# Side-chain swaps in a minibinder against a DUF7831 domain-containing protein

The target is a DUF7831 domain-containing protein.

Target sequence: MPVLFQHHIARRDLRRNIDVLYVFGDNVARYGDGGQAAEMRNEPNGIGVATKYLPSMSEDAFFTNDPAAVEAQNRIIDQDMKPLFDKVKQGGIVIIPAAGLGTERAELRLRSPETWNYLQDKISALIRTANMFDKETKQ

Starting binder: MKIHVIPHEDGFVVIAPKEKEEKVISLGYGDKLVTEESDFYIANPELYIVVSLTEEEKDKLLAAL

This is the structural model for those sequences.
């Protein structure tokens, strides 16, 4: 089923489209109303994908690029994205912010380019998974 | 393949298989196909189209598909 991008996601959209999963850039601590979370946190169909550890701008809030950290951060992304993969395999719709994940307050591309690349690869894999299951059920 | 209808703004977004594009155009809705510059667009346009319609247009399209 389709994966879509939307530029302006409002809480009303989530409430009108309860069967659609909406994705937002999150933190590992799962709190705060910064950025994309402002419209999506605490909605049953809002799915947070962590791109930082904490909602603050302190240096310990950011993902980092040392190899051990990248491995741990990639496993967190895998876990957070699992509901998205399950949704597309069931023929459901996933909507991703057009601005991307980790692109604002998380500074993911700057602070952890390897985790950034992994996240881009996982988003591509999600789209391929959605396309694969759609082709297999076309008959 | 399924057709999805999502309320959006004051109208509806219809998500349909790419092979339905000619039918959408034949109904006169070619100018309503969304692009990456629209608020709402598809990640894989080779498999799907997205059209932004009023309620009346959405009903007419769904009846024709």
């Amino acid at each position: 089923m389709p994966v879509l991008f939307q530029h302006h996601i409002a809480r009303r959209d989530l409430r009108r489209n309860i069967d659609v999963l909406y994705v937002f850039g999150d933190n590992v601590a799962r709190y705060g109303d910064g950025g994309q979370a402002a419209e999506m946190r605490n909605e049953p169909n809002g799915i947070g994908v962590a791109t930082k550890y904490l909602p603050s701008m302190s240096e310990d809030a950011f993902f980092t690029n040392d190899p051990a950290a990248v491995e741990a951060q990639n496993r967190i992304i895998d876990q957070d994205m699992k509901p998205l993969f399950d949704k597309v395999k069931q023929g459901g719709i996933v909507i991703i912010p057009a601005a991307g994940l980790g692109t604002e307050r998380a500074e993911l591309r700057l602070r952890s380019p390897e985790t950034w690349n992994y996240l881009q690869d996982k988003i591509s894999a999600l789209i391929r998974t959605a396309n694969m299951f759609d082709k297999e059920t076309k008959q | 393949m399924k057709i999805h209808v999502i309320p959006h703004e004051d109208g509806f977004v219809v998500i349909a298989p790419k092979e339905k594009e000619e039918k959408v155009i034949s109904l006169g809705y070619g100018d309503k196909l969304v692009t990456e510059e629209s608020d709402f667009y598809i990640a894989n346009p080779e498999l799907y189209i997205v059209v932004s319609l009023t309620e009346e247009e959405k009903d007419k399209l769904l009846a024709a598909l």

No experiment stands behind the structures or binding outcomes that follow; all are computed predictions.

## 1. p.Pro7His

Problem: Is p.Pro7His, in the binder's first strand, likely to hurt the interaction with the target?

Solution: No, it is predicted to help. Proline only grazes target Arg16 and Asn17, whereas histidine rests against Arg16 and makes a backbone hydrogen bond to Asn17. Proline restricts the backbone and lacks an amide hydrogen, so replacing it with a residue that fits may be what matters. This mutant becomes the reference, the design on which further swaps are made and judged.

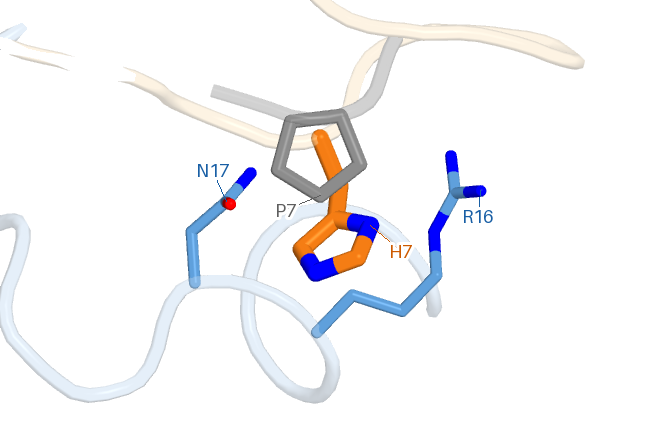
The p.Pro7His swap, with the old side chain gray, the new one orange, and target Arg16 and Asn17 blue. Here and below, any dashes link polar atoms that lie close in one sampled model; the discussion ignores those that don't recur across predictions.

## 2. p.Phe40Ile

Problem: How would you characterise the impact of p.Phe40Ile on the bound state?

Solution: The modelled bound state is greatly stabilised. This third-strand position keeps target Leu4 and Gln6 but gives up Ile95, while binder Asp10 gains a salt bridge to target Arg12. Isoleucine is smaller and favors strands, so it may seat this segment better. The swap joins His7 in the reference.

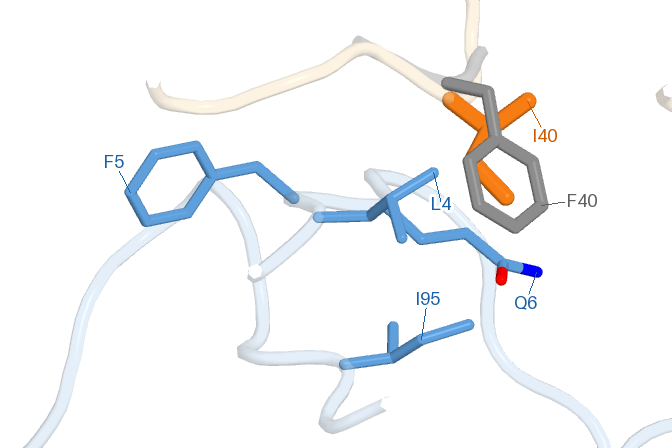
The p.Phe40Ile swap beside target Leu4, Phe5, Gln6 and Ile95.

## 3. p.Ala43Trp

Problem: Does the p.Ala43Trp mutant gain or lose affinity compared with the reference?

Solution: It loses predicted affinity and is set aside. The loop alanine nestles against target Val3, Phe5 and Ile127, bonding backbone to backbone with Val3. Tryptophan retains Phe5 and Ile127 but loses Val3, probably because its bulk holds the chains apart.

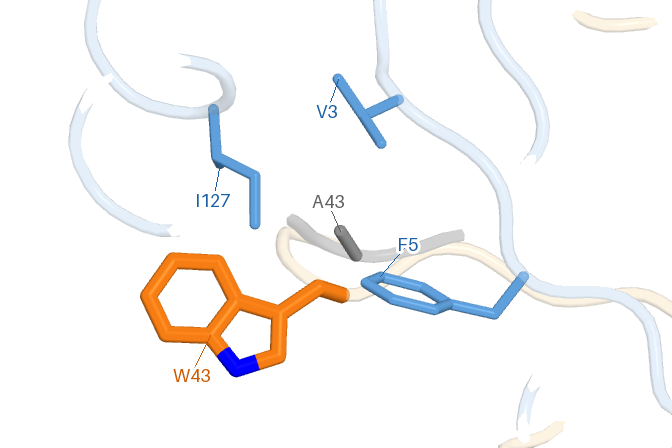
The p.Ala43Trp swap among target Val3, Phe5 and Ile127.

## 4. p.Tyr48Trp

Problem: Does the p.Tyr48Trp mutant bind more tightly than the reference?

Solution: Yes, tighter binding is predicted. From the fourth strand, either ring lies against target Met1, Pro2 and Asp134 and hydrogen-bonds to Asp134. The partners are unchanged, but the larger indole may cover them more fully while still donating the bond. Trp48 is carried forward with His7 and Ile40.

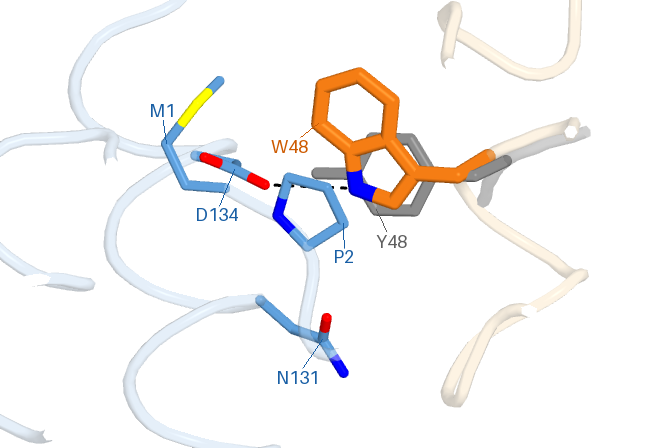
The p.Tyr48Trp swap with target Met1, Pro2, Asn131 and Asp134.

## 5. p.Asp39Gln

Problem: Before p.Asp39Gln goes on the order sheet, does it hurt binding?

Solution: Yes, predicted binding suffers, so the reference stands. The loop aspartate leans on target His8 and hydrogen-bonds to its backbone and side chain. Glutamine loses all of this, keeping only the backbone bond to target His7. A short carboxylate seems better matched to the site than a longer, neutral amide.

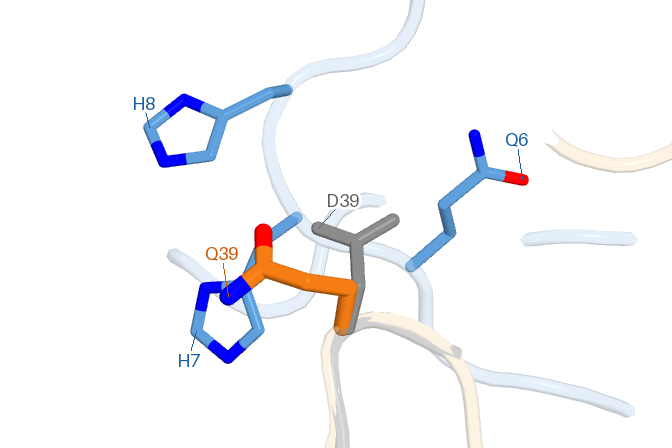
The p.Asp39Gln swap near target Gln6, His7 and His8.

## 6. p.Leu47Phe

Problem: Would you expect p.Leu47Phe to harm the interaction?

Solution: No, the computed interaction stays about the same. Both residues reach from a binder loop to Asn131 and Lys135 on a target helix. Phenylalanine adds target Asp134, but binder Ile42 loses target Leu4, and the changes may cancel. The reference keeps leucine.

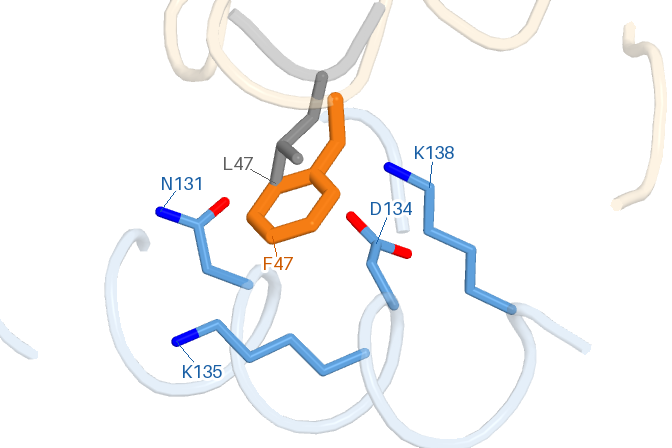
The p.Leu47Phe swap alongside target Asn131, Asp134, Lys135 and Lys138.

## 7. p.His8Gln

Problem: What does p.His8Gln do to the bound state?

Solution: It strongly destabilises the modelled complex and is dropped. Binder His8 only brushes target Gln6 and Arg16, and glutamine's contacts are similarly faint. Further along this loop, Glu9 trades its backbone bond to target Arg16 for a salt bridge to Arg12, which binder Asp10 loses. Histidine may therefore matter by shaping the loop.

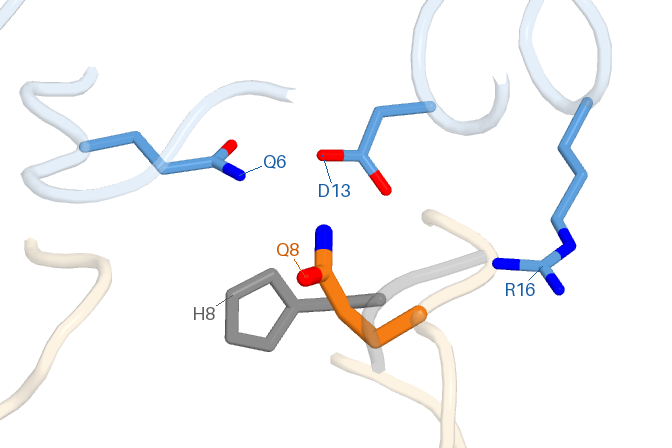
The p.His8Gln swap with target Gln6, Asp13 and Arg16.

## 8. p.His4Tyr

Problem: Is affinity gained or lost with p.His4Tyr?

Solution: Neither; predicted affinity is roughly conserved. This first-strand position keeps target Ile93, exchanges Met1 for Pro2, and gains a hydrogen bond to the Gly91 backbone. Binder Ile42 and Leu47 meanwhile lose target Leu4 and Lys135 respectively, perhaps offsetting that bond. His4 stays.

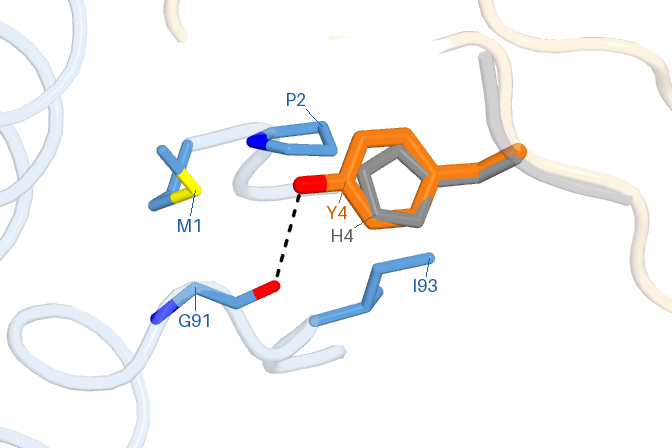
The p.His4Tyr swap among target Met1, Pro2, Gly91 and Ile93.

## 9. p.Ile15Phe

Problem: Does p.Ile15Phe tighten the binder's hold on the target?

Solution: No, the predicted hold is far weaker, and isoleucine remains. Either second-strand residue meets target Pro2 and Leu4, though binder Leu47 loses target Asn131 in the mutant. These contacts hardly explain so large a drop; possibly the rigid ring fits poorly in space suited to isoleucine.

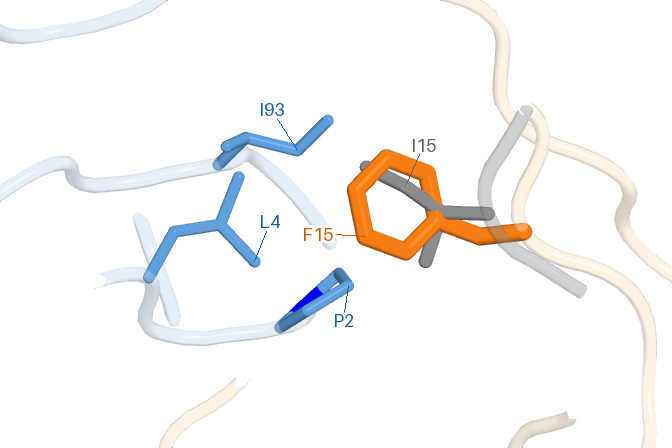
The p.Ile15Phe swap beside target Pro2, Leu4 and Ile93.

## 10. p.Asp39Tyr

Problem: Suppose we order p.Asp39Tyr: does binding suffer?

Solution: Yes, it is expected to suffer badly. Like glutamine, tyrosine preserves the backbone bond to target His7 but forfeits the hydrogen bonds and packing with target His8. Together these mutants suggest that aspartate's short reach and charge suit that histidine. The reference keeps Asp39.

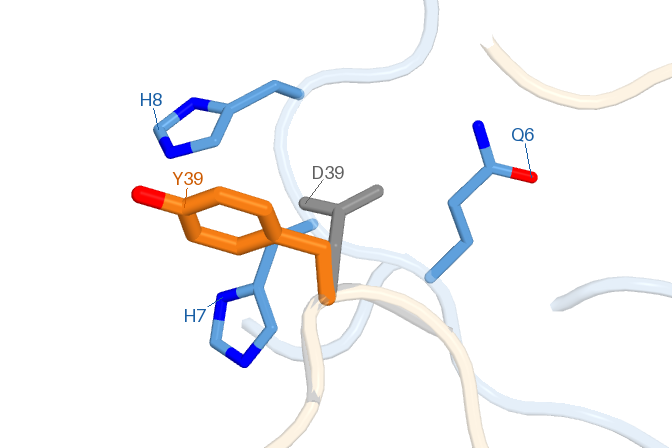
The p.Asp39Tyr swap near target Gln6, His7 and His8.

## 11. p.Ile6Glu

Problem: Is p.Ile6Glu likely to damage the interaction?

Solution: Yes, the predicted damage is severe, and the swap is discarded. On the first strand, Ile6 lightly touches target Asn17, Val20, Ile93 and Ile95, a mostly hydrophobic patch. The mutant cannot be placed reliably, so its contacts are unknown. Burying a charge there would plausibly be costly.

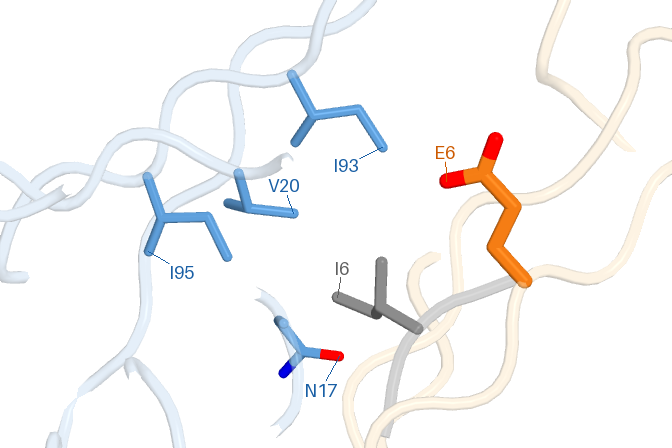
The p.Ile6Glu mutant laid onto the reference pose, with target Asn17, Val20, Ile93 and Ile95.

## 12. p.His8Thr

Problem: How does the bound state respond to p.His8Thr?

Solution: It is predicted to be greatly destabilised, so histidine stays. Threonine just skims target Arg16, and the loop's contacts shift as they do with glutamine: binder Glu9 loses its bond to Arg16 and takes over target Arg12 from binder Asp10. The repetition supports an indirect, structural role for binder His8.

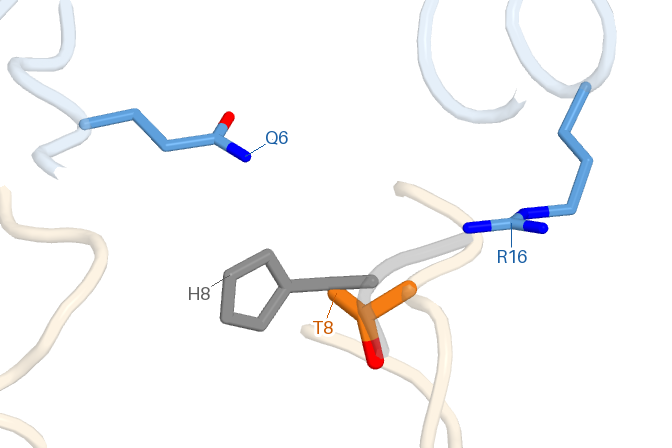
The p.His8Thr swap with target Gln6 and Arg16.

## 13. p.Trp48Phe

Problem: Does p.Trp48Phe raise or lower affinity relative to the reference?

Solution: It sharply lowers computed affinity and is not kept. Tryptophan engages target Met1, Pro2 and Asp134, but phenylalanine makes no lasting contact, and binder Ala43 loses its packing against target Val3 and Phe5. Unlike tyrosine and tryptophan, phenylalanine has no side-chain donor for Asp134, suggesting that this hydrogen bond anchors the ring.

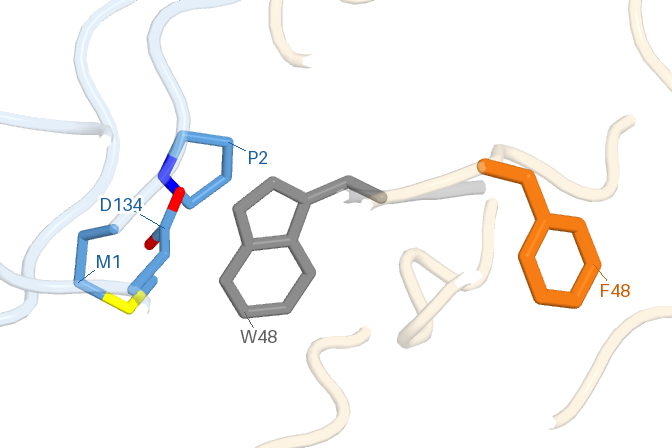
The p.Trp48Phe swap beside target Met1, Pro2 and Asp134.

## 14. p.His7Leu

Problem: Is the target held more tightly with p.His7Leu?

Solution: No, much less tightly in the prediction, and the reference is unchanged. Histidine contacts target Arg16 and Asn17, while the leucine mutant yields no trustworthy pose to compare. A branched, greasy side chain may suit these polar neighbours poorly. Merely avoiding proline is evidently not enough.

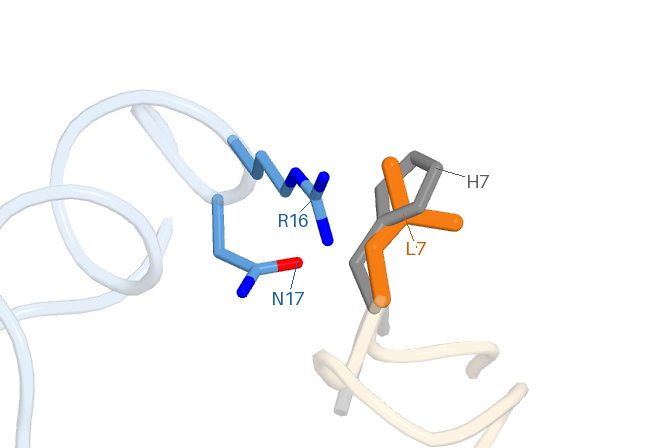
The p.His7Leu swap with target Arg16 and Asn17.

## 15. p.Tyr41Val

Problem: Before we send p.Tyr41Val for synthesis, does it cost any binding?

Solution: Yes, modelled binding weakens, so tyrosine is retained. Both third-strand residues lie against target Phe5 and pair with its backbone, but only tyrosine reaches target Ala98. That extra reach probably adds packing which strand pairing cannot replace.

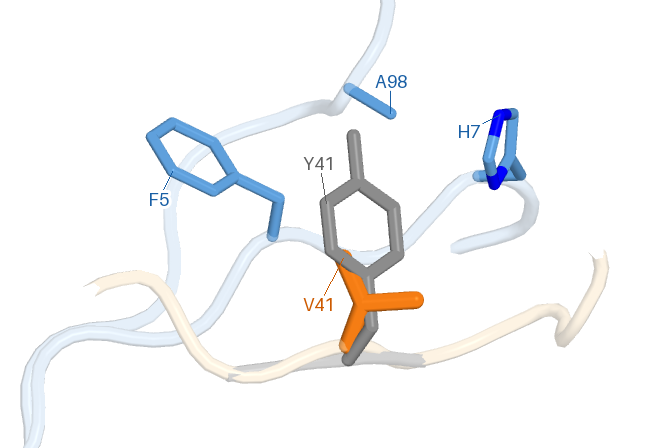
The p.Tyr41Val swap among target Phe5, His7 and Ala98.

## 16. p.His7Ala

Problem: Should we expect p.His7Ala to hurt the interaction?

Solution: No, it is predicted to stay much the same. Alanine preserves both the packing against target Arg16 and the backbone bond to Asn17. The imidazole thus seems dispensable, provided its replacement fits and permits that bond. With nothing clearly gained, the reference keeps His7.

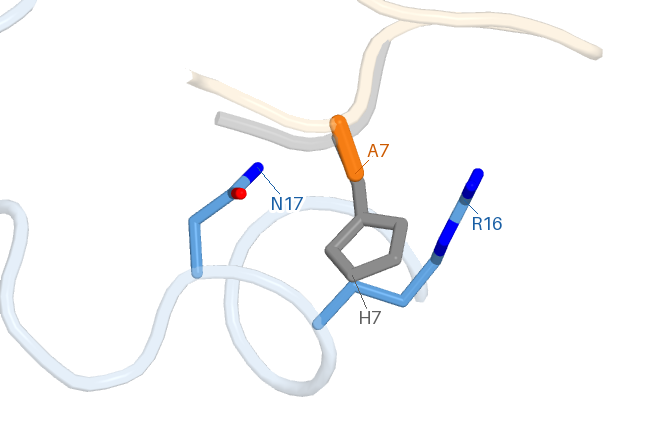
The p.His7Ala swap with target Arg16 and Asn17.

## 17. p.Val50Gly

Problem: How would you describe the effect of p.Val50Gly on the bound state?

Solution: Its computed stability is essentially unaltered. Valine, on the fourth strand, scarcely reaches target Leu4, and glycine has no persistent partner. Although binder Ile42 loses target Pro2, position 50 appears peripheral to binding. The swap is not adopted.

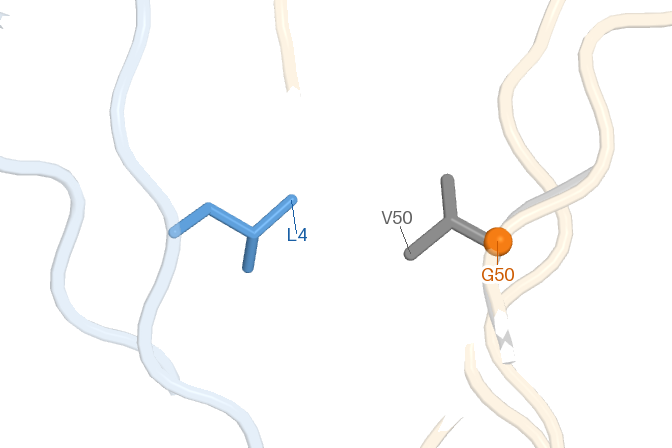
The p.Val50Gly swap near target Leu4.

## 18. p.Ala43Arg

Problem: Does the p.Ala43Arg mutant gain affinity or lose it?

Solution: It is predicted to lose affinity, and alanine stays. Arginine still touches target Phe5 but gives up Ile127 and Val3, including the backbone bond. Since chemically different tryptophan also loses that bond, size is the likely common cause.

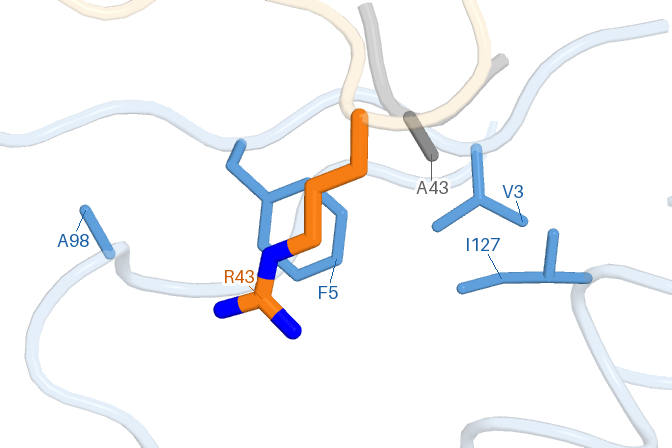
The p.Ala43Arg swap among target Val3, Phe5, Ala98 and Ile127.

## 19. p.Asp10Ala

Problem: If p.Asp10Ala goes on the order sheet, is binding harmed?

Solution: No, the prediction is essentially neutral, and the reference stands. Alanine removes this loop residue's salt bridge to target Arg12 and forms no stable contact in its place. The bridge apparently contributes little, as is common where water competes for charged groups.

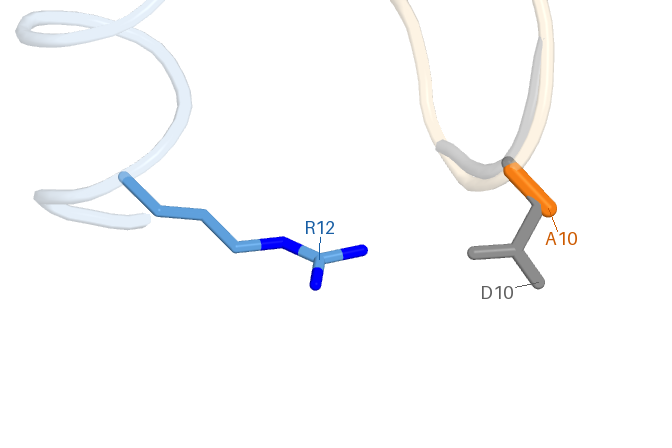
The p.Asp10Ala swap beside target Arg12.

## What the predictions favor

The best design overall is mutant 4, carrying p.Pro7His/p.Phe40Ile/p.Tyr48Trp. Its interface is modelled with confidence, and its predicted binding is far better than the starting binder's.

Final sequence: MKIHVIHHEDGFVVIAPKEKEEKVISLGYGDKLVTEESDIYIANPELWIVVSLTEEEKDKLLAAL

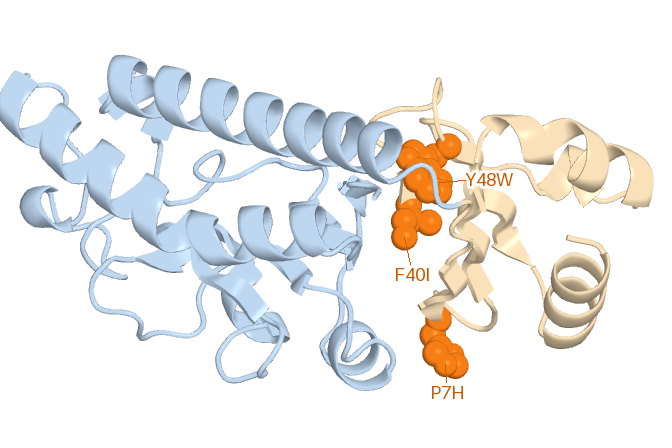
The whole final complex, with the target pale blue, the binder pale orange, and the side chains changed by p.Pro7His/p.Phe40Ile/p.Tyr48Trp as orange spheres.

The predictions favor a binder whose residues 39 to 43 pair, backbone to backbone, with target Val3, Phe5 and His7. Along that binder segment they prefer aspartate at 39 to bond with target His8, isoleucine over phenylalanine at 40, tyrosine's reach at 41, and a small alanine at 43. Binder position 48 calls for an aromatic ring that can donate a hydrogen bond to target Asp134, with tryptophan ahead of tyrosine.

Elsewhere in the binder, they favor hydrophobic isoleucine at 6 and 15, histidine or alanine at 7, and histidine at 8 despite its faint contacts. Positions 4, 10, 47 and 50 each tolerate the one swap tried. The choices predicted to cost binding, and so to avoid, are glutamate at 6, proline or leucine at 7, glutamine or threonine at 8, larger side chains at 15, 39 or 43, a short one at 41, and a ring without a donor at 48.